The target is a HEPN domain-containing protein from Shewanella.

Target sequence: MPVSHNCFLVSAIESMATETEMGYRNCISRSYYSMYHSVLAILKNDIPHYTQGGVHSNLIKYLEFSGSAEPHCSHKLKVIAYILKAAKDVRCMADYDLKCTEITKETAEDAITRANRVIDMCDKLEAAA

Starting binder sequence: MKKFSKEERKKILIAYLAKMDEKLKSQGYSKPEERKKILKKIASLVEKNSNSIWVVLPEKVKQ

Structure prediction before any mutation:
Amino acid sequence: MPVSHNCFLVSAIESMATETEMGYRNCISRSYYSMYHSVLAILKNDIPHYTQGGVHSNLIKYLEFSGSAEPHCSHKLKVIAYILKAAKDVRCMADYDLKCTEITKETAEDAITRANRVIDMCDKLEAAA
Amino acid sequence: MKKFSKEERKKILIAYLAKMDEKLKSQGYSKPEERKKILKKIASLVEKNSNSIWVVLPEKVKQ
């Protein structure tokens, strides 16, 4: 059975509930991917390959500078880009920085809050298009 | 997107938490009080999320 982007958010909640550092790290990572895939689901165009950066940076840059190519409000796509940028940085710490001391319950709660905000914005943009 | 009434959400949540209790047992959470703590946290977090996760929860119950 394929997964939907909403499955990532449920998984994040389940991880958060264990109240462990690995649970918080998984919550942050899965919250980010719920946002990432929710955004991809509303875009009509393929994301360009820019000269610098990977798939995450390319998406963020596209939303920030090329949103007029989409049938969605460009200002709202820029807001999403800024949320994704902040979320990407926290996800990188959660996934790759084993020595980071900033991964807390509060950090994981903020990640869920960001995910809900982006998913809600995506739902509203899709309904308006 | 399908919307659920307050009563429907309560039924969905109860069924989902029962399924999660079974999953936690299989993952080694043998102490009932430990599982109860985790399940209460899940319930609190699910209720704070007003987004389309309510569409996914019934599917997790069916597995």

All structures and binding effects here are predictions from computer-generated models, not measurements.

## Design 1: K37N/N51D

We begin with K37N/N51D, probably indistinguishable in predicted binding from the parent sequence. Binder Lys37 only grazes target Glu19, and Asn37 makes no lasting contact. Position 51 has no steady partner as either Asn or Asp, so little seems to be at stake. Neither substitution is kept.

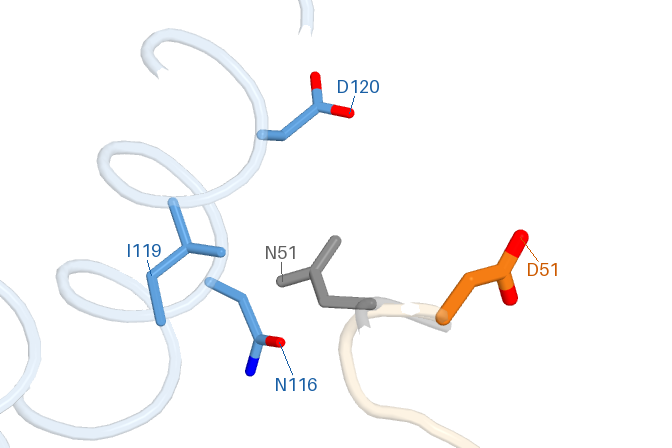
N51D near target Asn116, Ile119 and Asp120, with the old side chain gray, the new one orange and target residues blue. In every panel, a dashed line is a polar contact in that particular model; only those that persist from model to model count as bonds in the text.

## Design 2: Y16K/L57F

Consider Y16K/L57F, which is predicted to worsen binding. In the parent sequence, Tyr16 in helix 1 hydrogen-bonds to target Glu14, and Leu57 in helix 3 rests against target Val10. The variant cannot be placed reliably on the target, and either substitution could be responsible. Both are dropped.

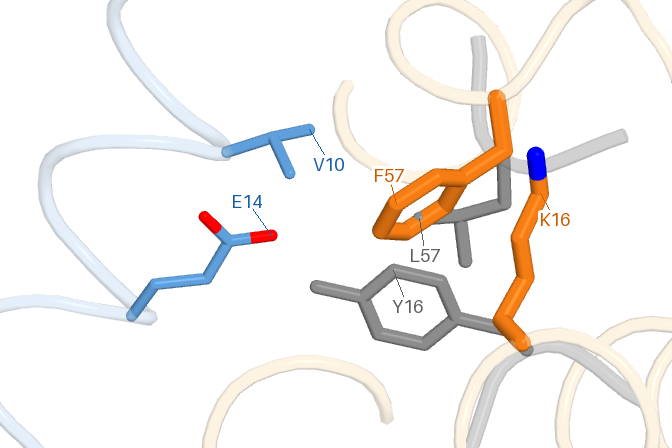
Y16K/L57F overlaid on the earlier pose, with target Val10 and Glu14.

## Design 3: V56A

Against the parent sequence, V56A is computed to be about equivalent. Val56 in helix 3 touches target Asn6, Cys7 and Val10, whereas the smaller alanine reaches only Asn6. The lost contacts apparently contribute little. Valine stays.

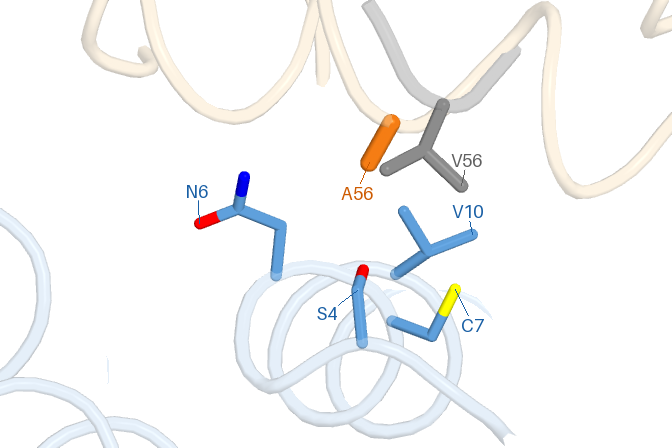
V56A beside target Asn6, Cys7 and Val10.

## Design 4: K41N

Next is K41N, probably tighter than the parent sequence in the model. Lys41 in helix 2 lies against target Ala17, but its positive charge is close to that of target Lys105. Asparagine keeps the Ala17 contact and hydrogen-bonds to both the Ala17 backbone and Glu19. The backbone of binder Ser52 also gains a hydrogen bond to target Asn6. Trading charge repulsion for hydrogen bonds plausibly explains the gain, and this becomes the parent sequence.

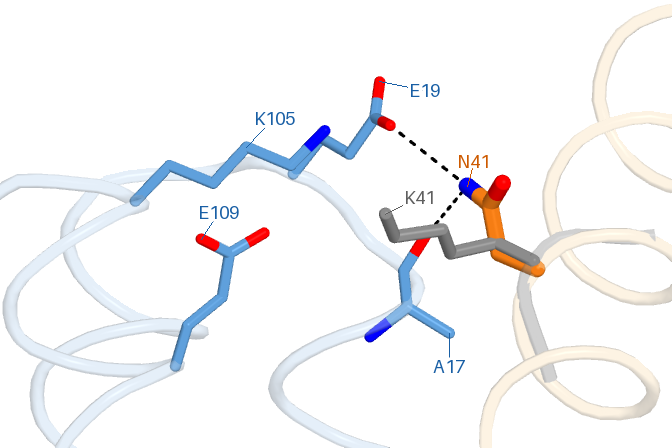
K41N with target Ala17, Glu19 and Lys105.

## Design 5: L45F

Take L45F, which is expected to weaken binding. Leu45 in helix 2 nestles against target Ile13, Met16 and Ala17. Phenylalanine keeps Ile13 and Met16 but exchanges Ala17 for Glu109 and Ile112. Meanwhile, binder Asn49 loses contact with Ile13, and binder Ser50 loses its hydrogen bond to target Asn116. The larger ring may disturb the neighboring loop, so leucine is retained.

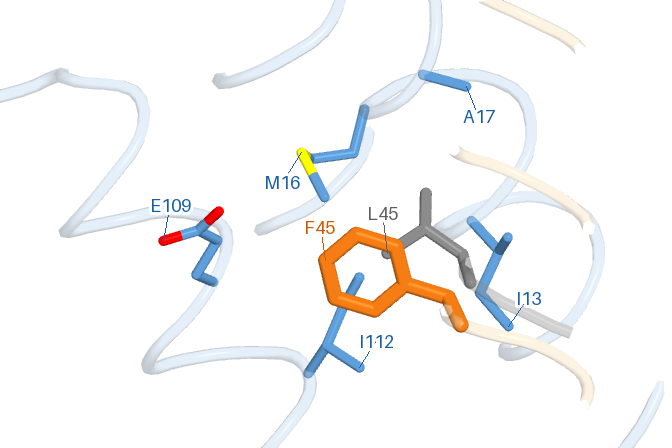
L45F among target Ile13, Met16, Ala17, Glu109 and Ile112.

## Design 6: I42A/N49Q

Compared with the parent sequence, I42A/N49Q is predicted to be stronger. Ile42 in helix 2 contacts target Ala17, while alanine just brushes it and Ile13. In the loop, the longer Gln49 preserves the Ile13 contact and the hydrogen bond to target Asn116, though it no longer lies against Asn116.

Elsewhere, binder Tyr16 reaches target Val10, Asn41 settles against Glu19, and Lys23 forms a salt bridge with Glu14. Binder Ser50 and Ser52 lose their hydrogen bonds to the target. The binder may be seating itself differently, but neither substitution can be credited alone. Both are carried forward.

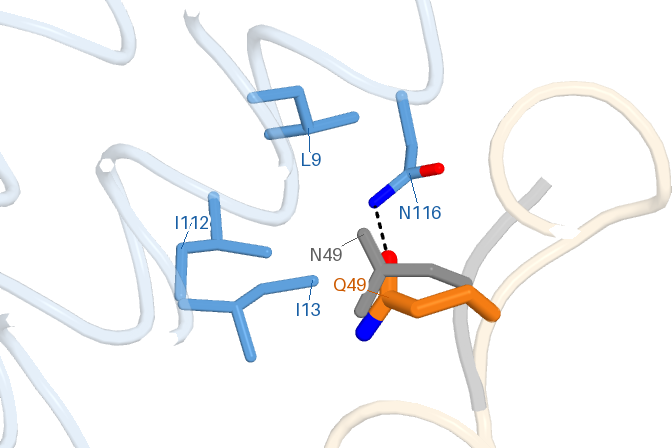
N49Q with target Ile13 and Asn116.

## Design 7: W54Y

Now comes W54Y, probably far looser than the parent sequence by prediction. Trp54 in helix 3 has no steady target contact, yet the tyrosine variant yields no dependable complex. The contacts do not explain this, although the larger ring might support the binder's own fold. Tryptophan stays.

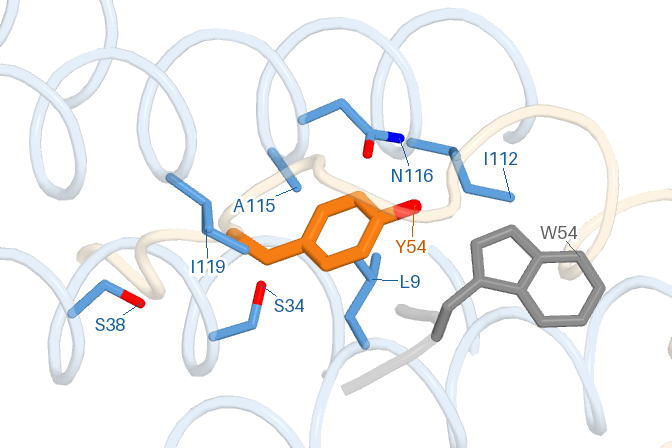
W54Y overlaid on the earlier pose, with target Leu9, Ile112, Asn116 and Ile119.

## Design 8: M1Q/I38F

Consider M1Q/I38F, which greatly worsens modelled binding. Binder Met1 lies against target Asp123, which glutamine scarcely reaches. Ile38 in helix 2 meets target Ala17 and Thr18, and phenylalanine extends to Glu14 as well. Binder Lys23 loses its salt bridge with Glu14, and Ile53 loses target Leu9. The ring may crowd the Glu14 region, though M1Q could also contribute. Neither is kept.

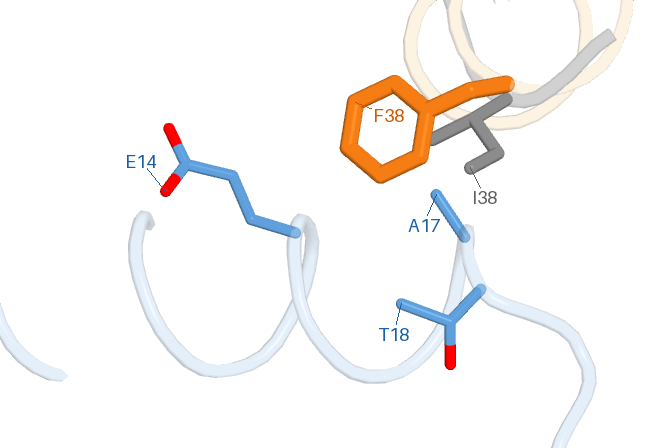
I38F with target Glu14, Ala17 and Thr18.

## Design 9: M20S/N41D

Relative to the parent sequence, M20S/N41D is computed to be much weaker. Met20 in helix 1 leans on target Glu14, and Asn41 hydrogen-bonds to target Ala17 and Glu19. No reliable arrangement emerges for the variant, so we reason from chemistry. Serine offers much less surface than methionine, while aspartate lacks asparagine's hydrogen-bond donor and would bring negative charge near Glu19. Both are discarded.

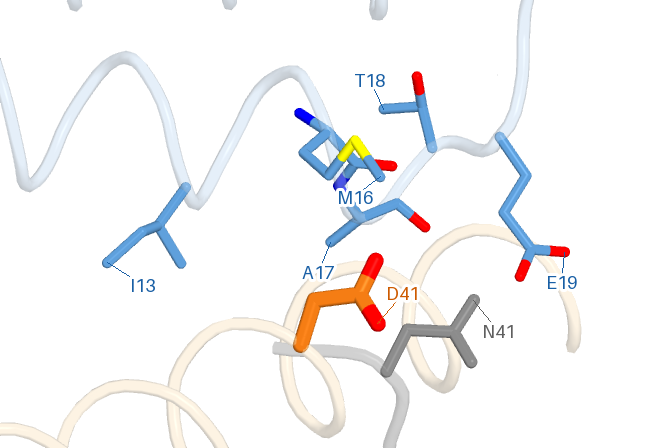
N41D overlaid on the earlier pose, with target Ala17 and Glu19.

## Design 10: Y16A/K60Q

We turn to Y16A/K60Q, probably much looser than the parent sequence in the model. Tyr16 touches target Val10 and Glu14 and hydrogen-bonds to the latter, while Lys60 in helix 3 also touches Val10. The variant's placement is uncertain. Alanine removes both the ring and the hydroxyl, a plausible cost, but K60Q may share the responsibility. The parent sequence stands.

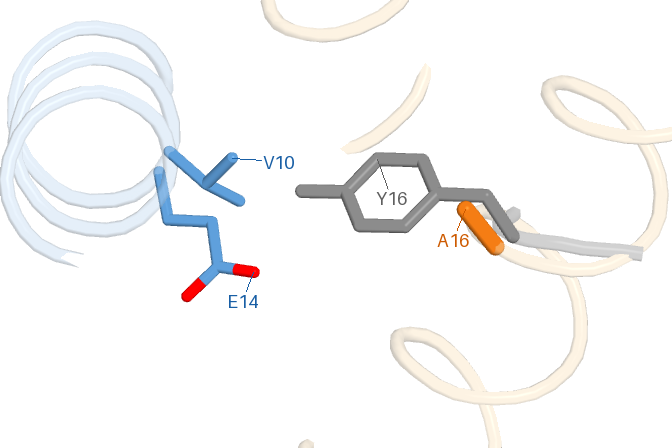
Y16A overlaid on the earlier pose, with target Val10 and Glu14.

## Design 11: Y16I/Y29R

Take Y16I/Y29R, which is predicted to weaken binding severely. Isoleucine is hydrophobic but cannot supply Tyr16's hydrogen bond to target Glu14. Tyr29, in a binder loop, only skims target Thr18. Again the model finds no trustworthy complex. The recurring losses point toward Tyr16 without isolating it, and neither substitution is kept.

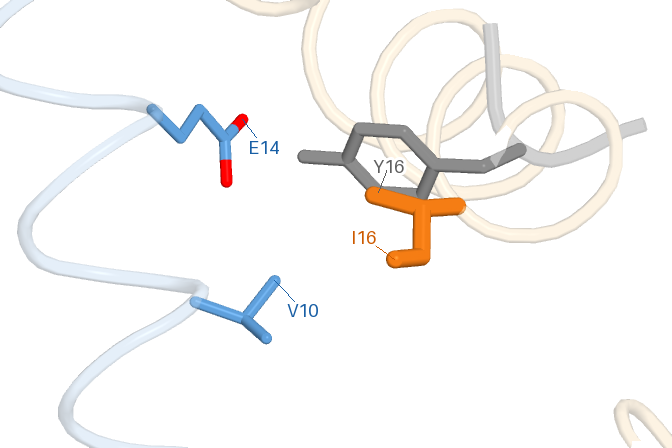
Y16I with target Val10 and Glu14.

## Design 12: M20R/S52A/P58A

Against the parent sequence, M20R/S52A/P58A is expected to be stronger. Like methionine, Arg20 lays its long side chain against target Glu14, and its positive tip adds a salt bridge. Binder Lys23 gives up its own bridge to Glu14, and Tyr16 loses target Val10.

In helix 3, position 52 exchanges faint contacts with target Ile119, Asp120 and Asp123 for a faint one with Asn6, which binder Ile53 now also meets. Position 58 has no steady contact either way, though alanine generally suits a helix better than proline. The new salt bridge is an attractive explanation, but the effects are not separated. All three substitutions enter the parent sequence.

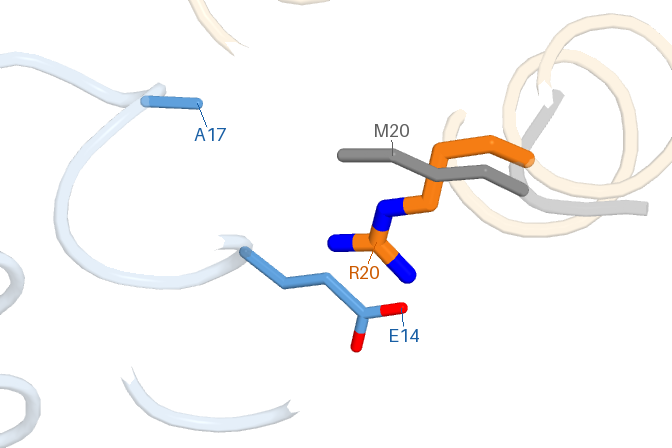
M20R with target Glu14 and Ala17.

## Design 13: R20N/Q49D

Next is R20N/Q49D, probably far looser in predicted binding than the parent sequence. The short, neutral Asn20 loses the salt bridge and hardly reaches target Glu14. Asp49 still hydrogen-bonds to target Asn116 but leaves Ile13. Binder Lys23 bridges to Glu14 again, Ser50 bonds to Asn116, and Ile53 shifts from Asn6 to Ile13, apparently without making up the loss. Both substitutions are dropped.

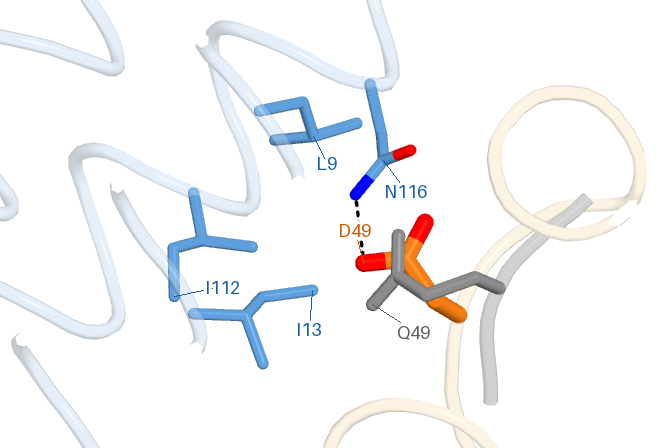
Q49D with target Ile13 and Asn116.

## Design 14: Y29G/K60L

Consider Y29G/K60L, which sharply worsens computed binding. Gly29 loses tyrosine's slight touch on target Thr18, while Leu60 keeps target Val10 and adds the target's Met1. Other contacts shift both ways, with binder Ile38 losing Ala17 and Leu45 gaining it. These changes do not clearly explain so large a drop, though glycine may loosen the loop. Neither is kept.

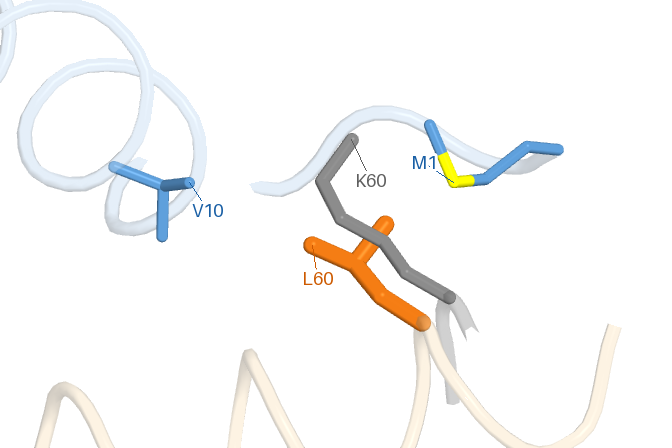
K60L with target Met1 and Val10.

## Design 15: Y16M/A42S/L45M

Compared with the parent sequence, Y16M/A42S/L45M is predicted to be much weaker. Met16 in the binder loses tyrosine's contact and hydrogen bond with target Glu14. Ser42 is as peripheral as alanine, and Met45 keeps target Ile13 and Met16 while adding Ala17. Binder Arg20 gains a hydrogen bond to the Glu14 backbone, but Asn41 no longer lies against Glu19. Losing Tyr16 is the likeliest cause, though unproven. All three are discarded.

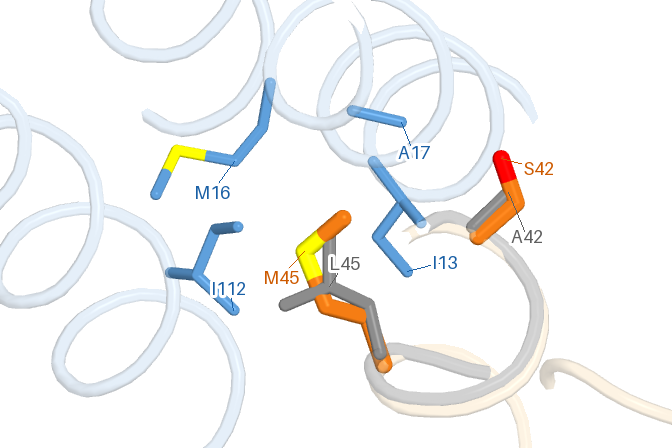
L45M and A42S with target Ile13, Met16 and Ala17.

## Design 16: S44L

Now comes S44L, probably indistinguishable from the parent sequence in the model. Position 44 in helix 2 makes no lasting target contact as serine or leucine, so the added hydrophobic surface presumably goes unused. Serine stays.

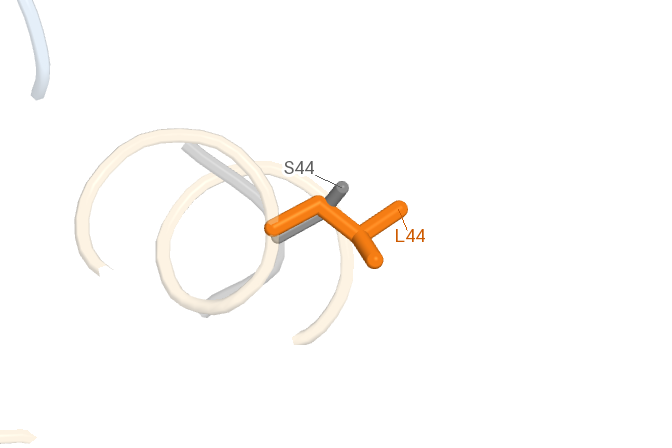
S44L, with no target residue close enough to be drawn.

## Design 17: Q49I/L57F

Take Q49I/L57F, which is expected to worsen binding greatly. Ile49 still touches target Ile13, but its side chain cannot hydrogen-bond to Asn116. Phe57 contacts target Val10 as leucine does, yet binder Ile53 loses Val10 and Tyr16 no longer rests against Glu14. New contacts, including a hydrogen bond from the binder's Lys48 backbone to Asn116, do not appear to compensate. Either the lost amide or the bulkier ring may be responsible, and neither substitution is kept.

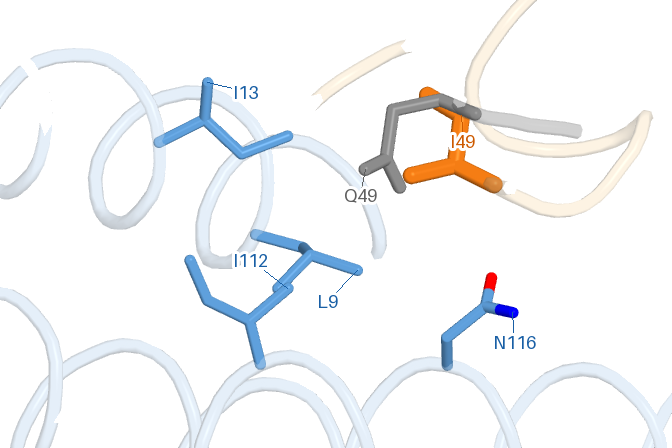
Q49I with target Ile13 and Asn116.

## Design 18: L45V/V56A

Relative to the parent sequence, L45V/V56A is computed to be far weaker. Val45 still meets target Ile13 and Met16, and Ala56 again keeps only Asn6. Binder Val46 gains Ile13, while Ile53 loses Val10. Because V56A alone changes little in an earlier parent sequence, suspicion falls on valine at 45, which is shorter than leucine and less suited to a helix. Both are dropped.

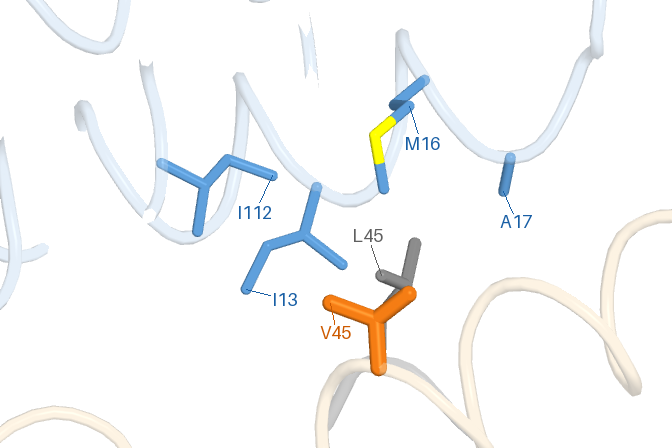
L45V with target Ile13, Met16 and Ala17.

## What the target wants

Design 12 is the best overall, with predicted binding far better than the start and a confidently modelled interface. It carries M20R/K41N/I42A/N49Q/S52A/P58A.

Final binder sequence: MKKFSKEERKKILIAYLAKRDEKLKSQGYSKPEERKKILKNAASLVEKQSNAIWVVLAEKVKQ

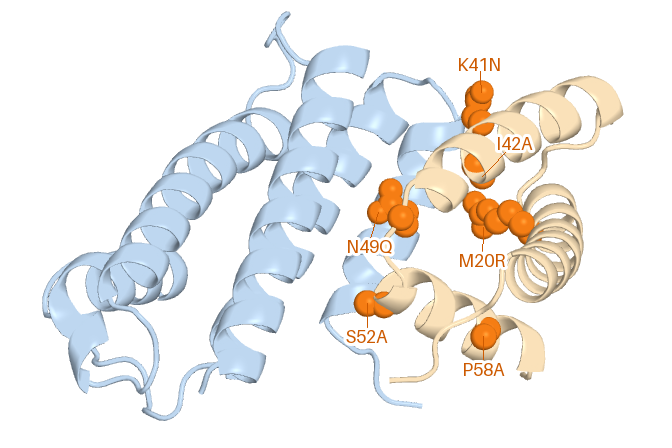
The final complex, with the target pale blue, the binder pale orange and side chains that differ from the start as orange spheres.

The predictions favor aliphatic side chains along the target helix running from Asn6 to Thr18. Binder Ile53, Val56 and Leu57 gather around target Val10, joined by Lys60. Leu45 covers Ile13 and Met16, and Ile38 covers Ala17 and Thr18. Size seems to matter: leucine is preferred at 45, while alanine is tolerated at 42 and, on its own, at 56.

Around this strip, the predictions favor matched polar partners. Target Glu14 takes a hydrogen bond from Tyr16 and a salt bridge from Arg20. The neutral amide of Asn41 bonds to the Ala17 backbone and Glu19, which also pairs with binder Lys37. Gln49 both touches Ile13 and bonds to Asn116.

The models argue against lysine at 41, phenylalanine at 45, and tyrosine in place of Trp54. With less certainty, because the substitutions come in combination, they also discourage replacing Tyr16 or Tyr29, short side chains at 20, aspartate at 41, phenylalanine at 38 or 57, and residues at 49 that serve only Ile13 or only Asn116.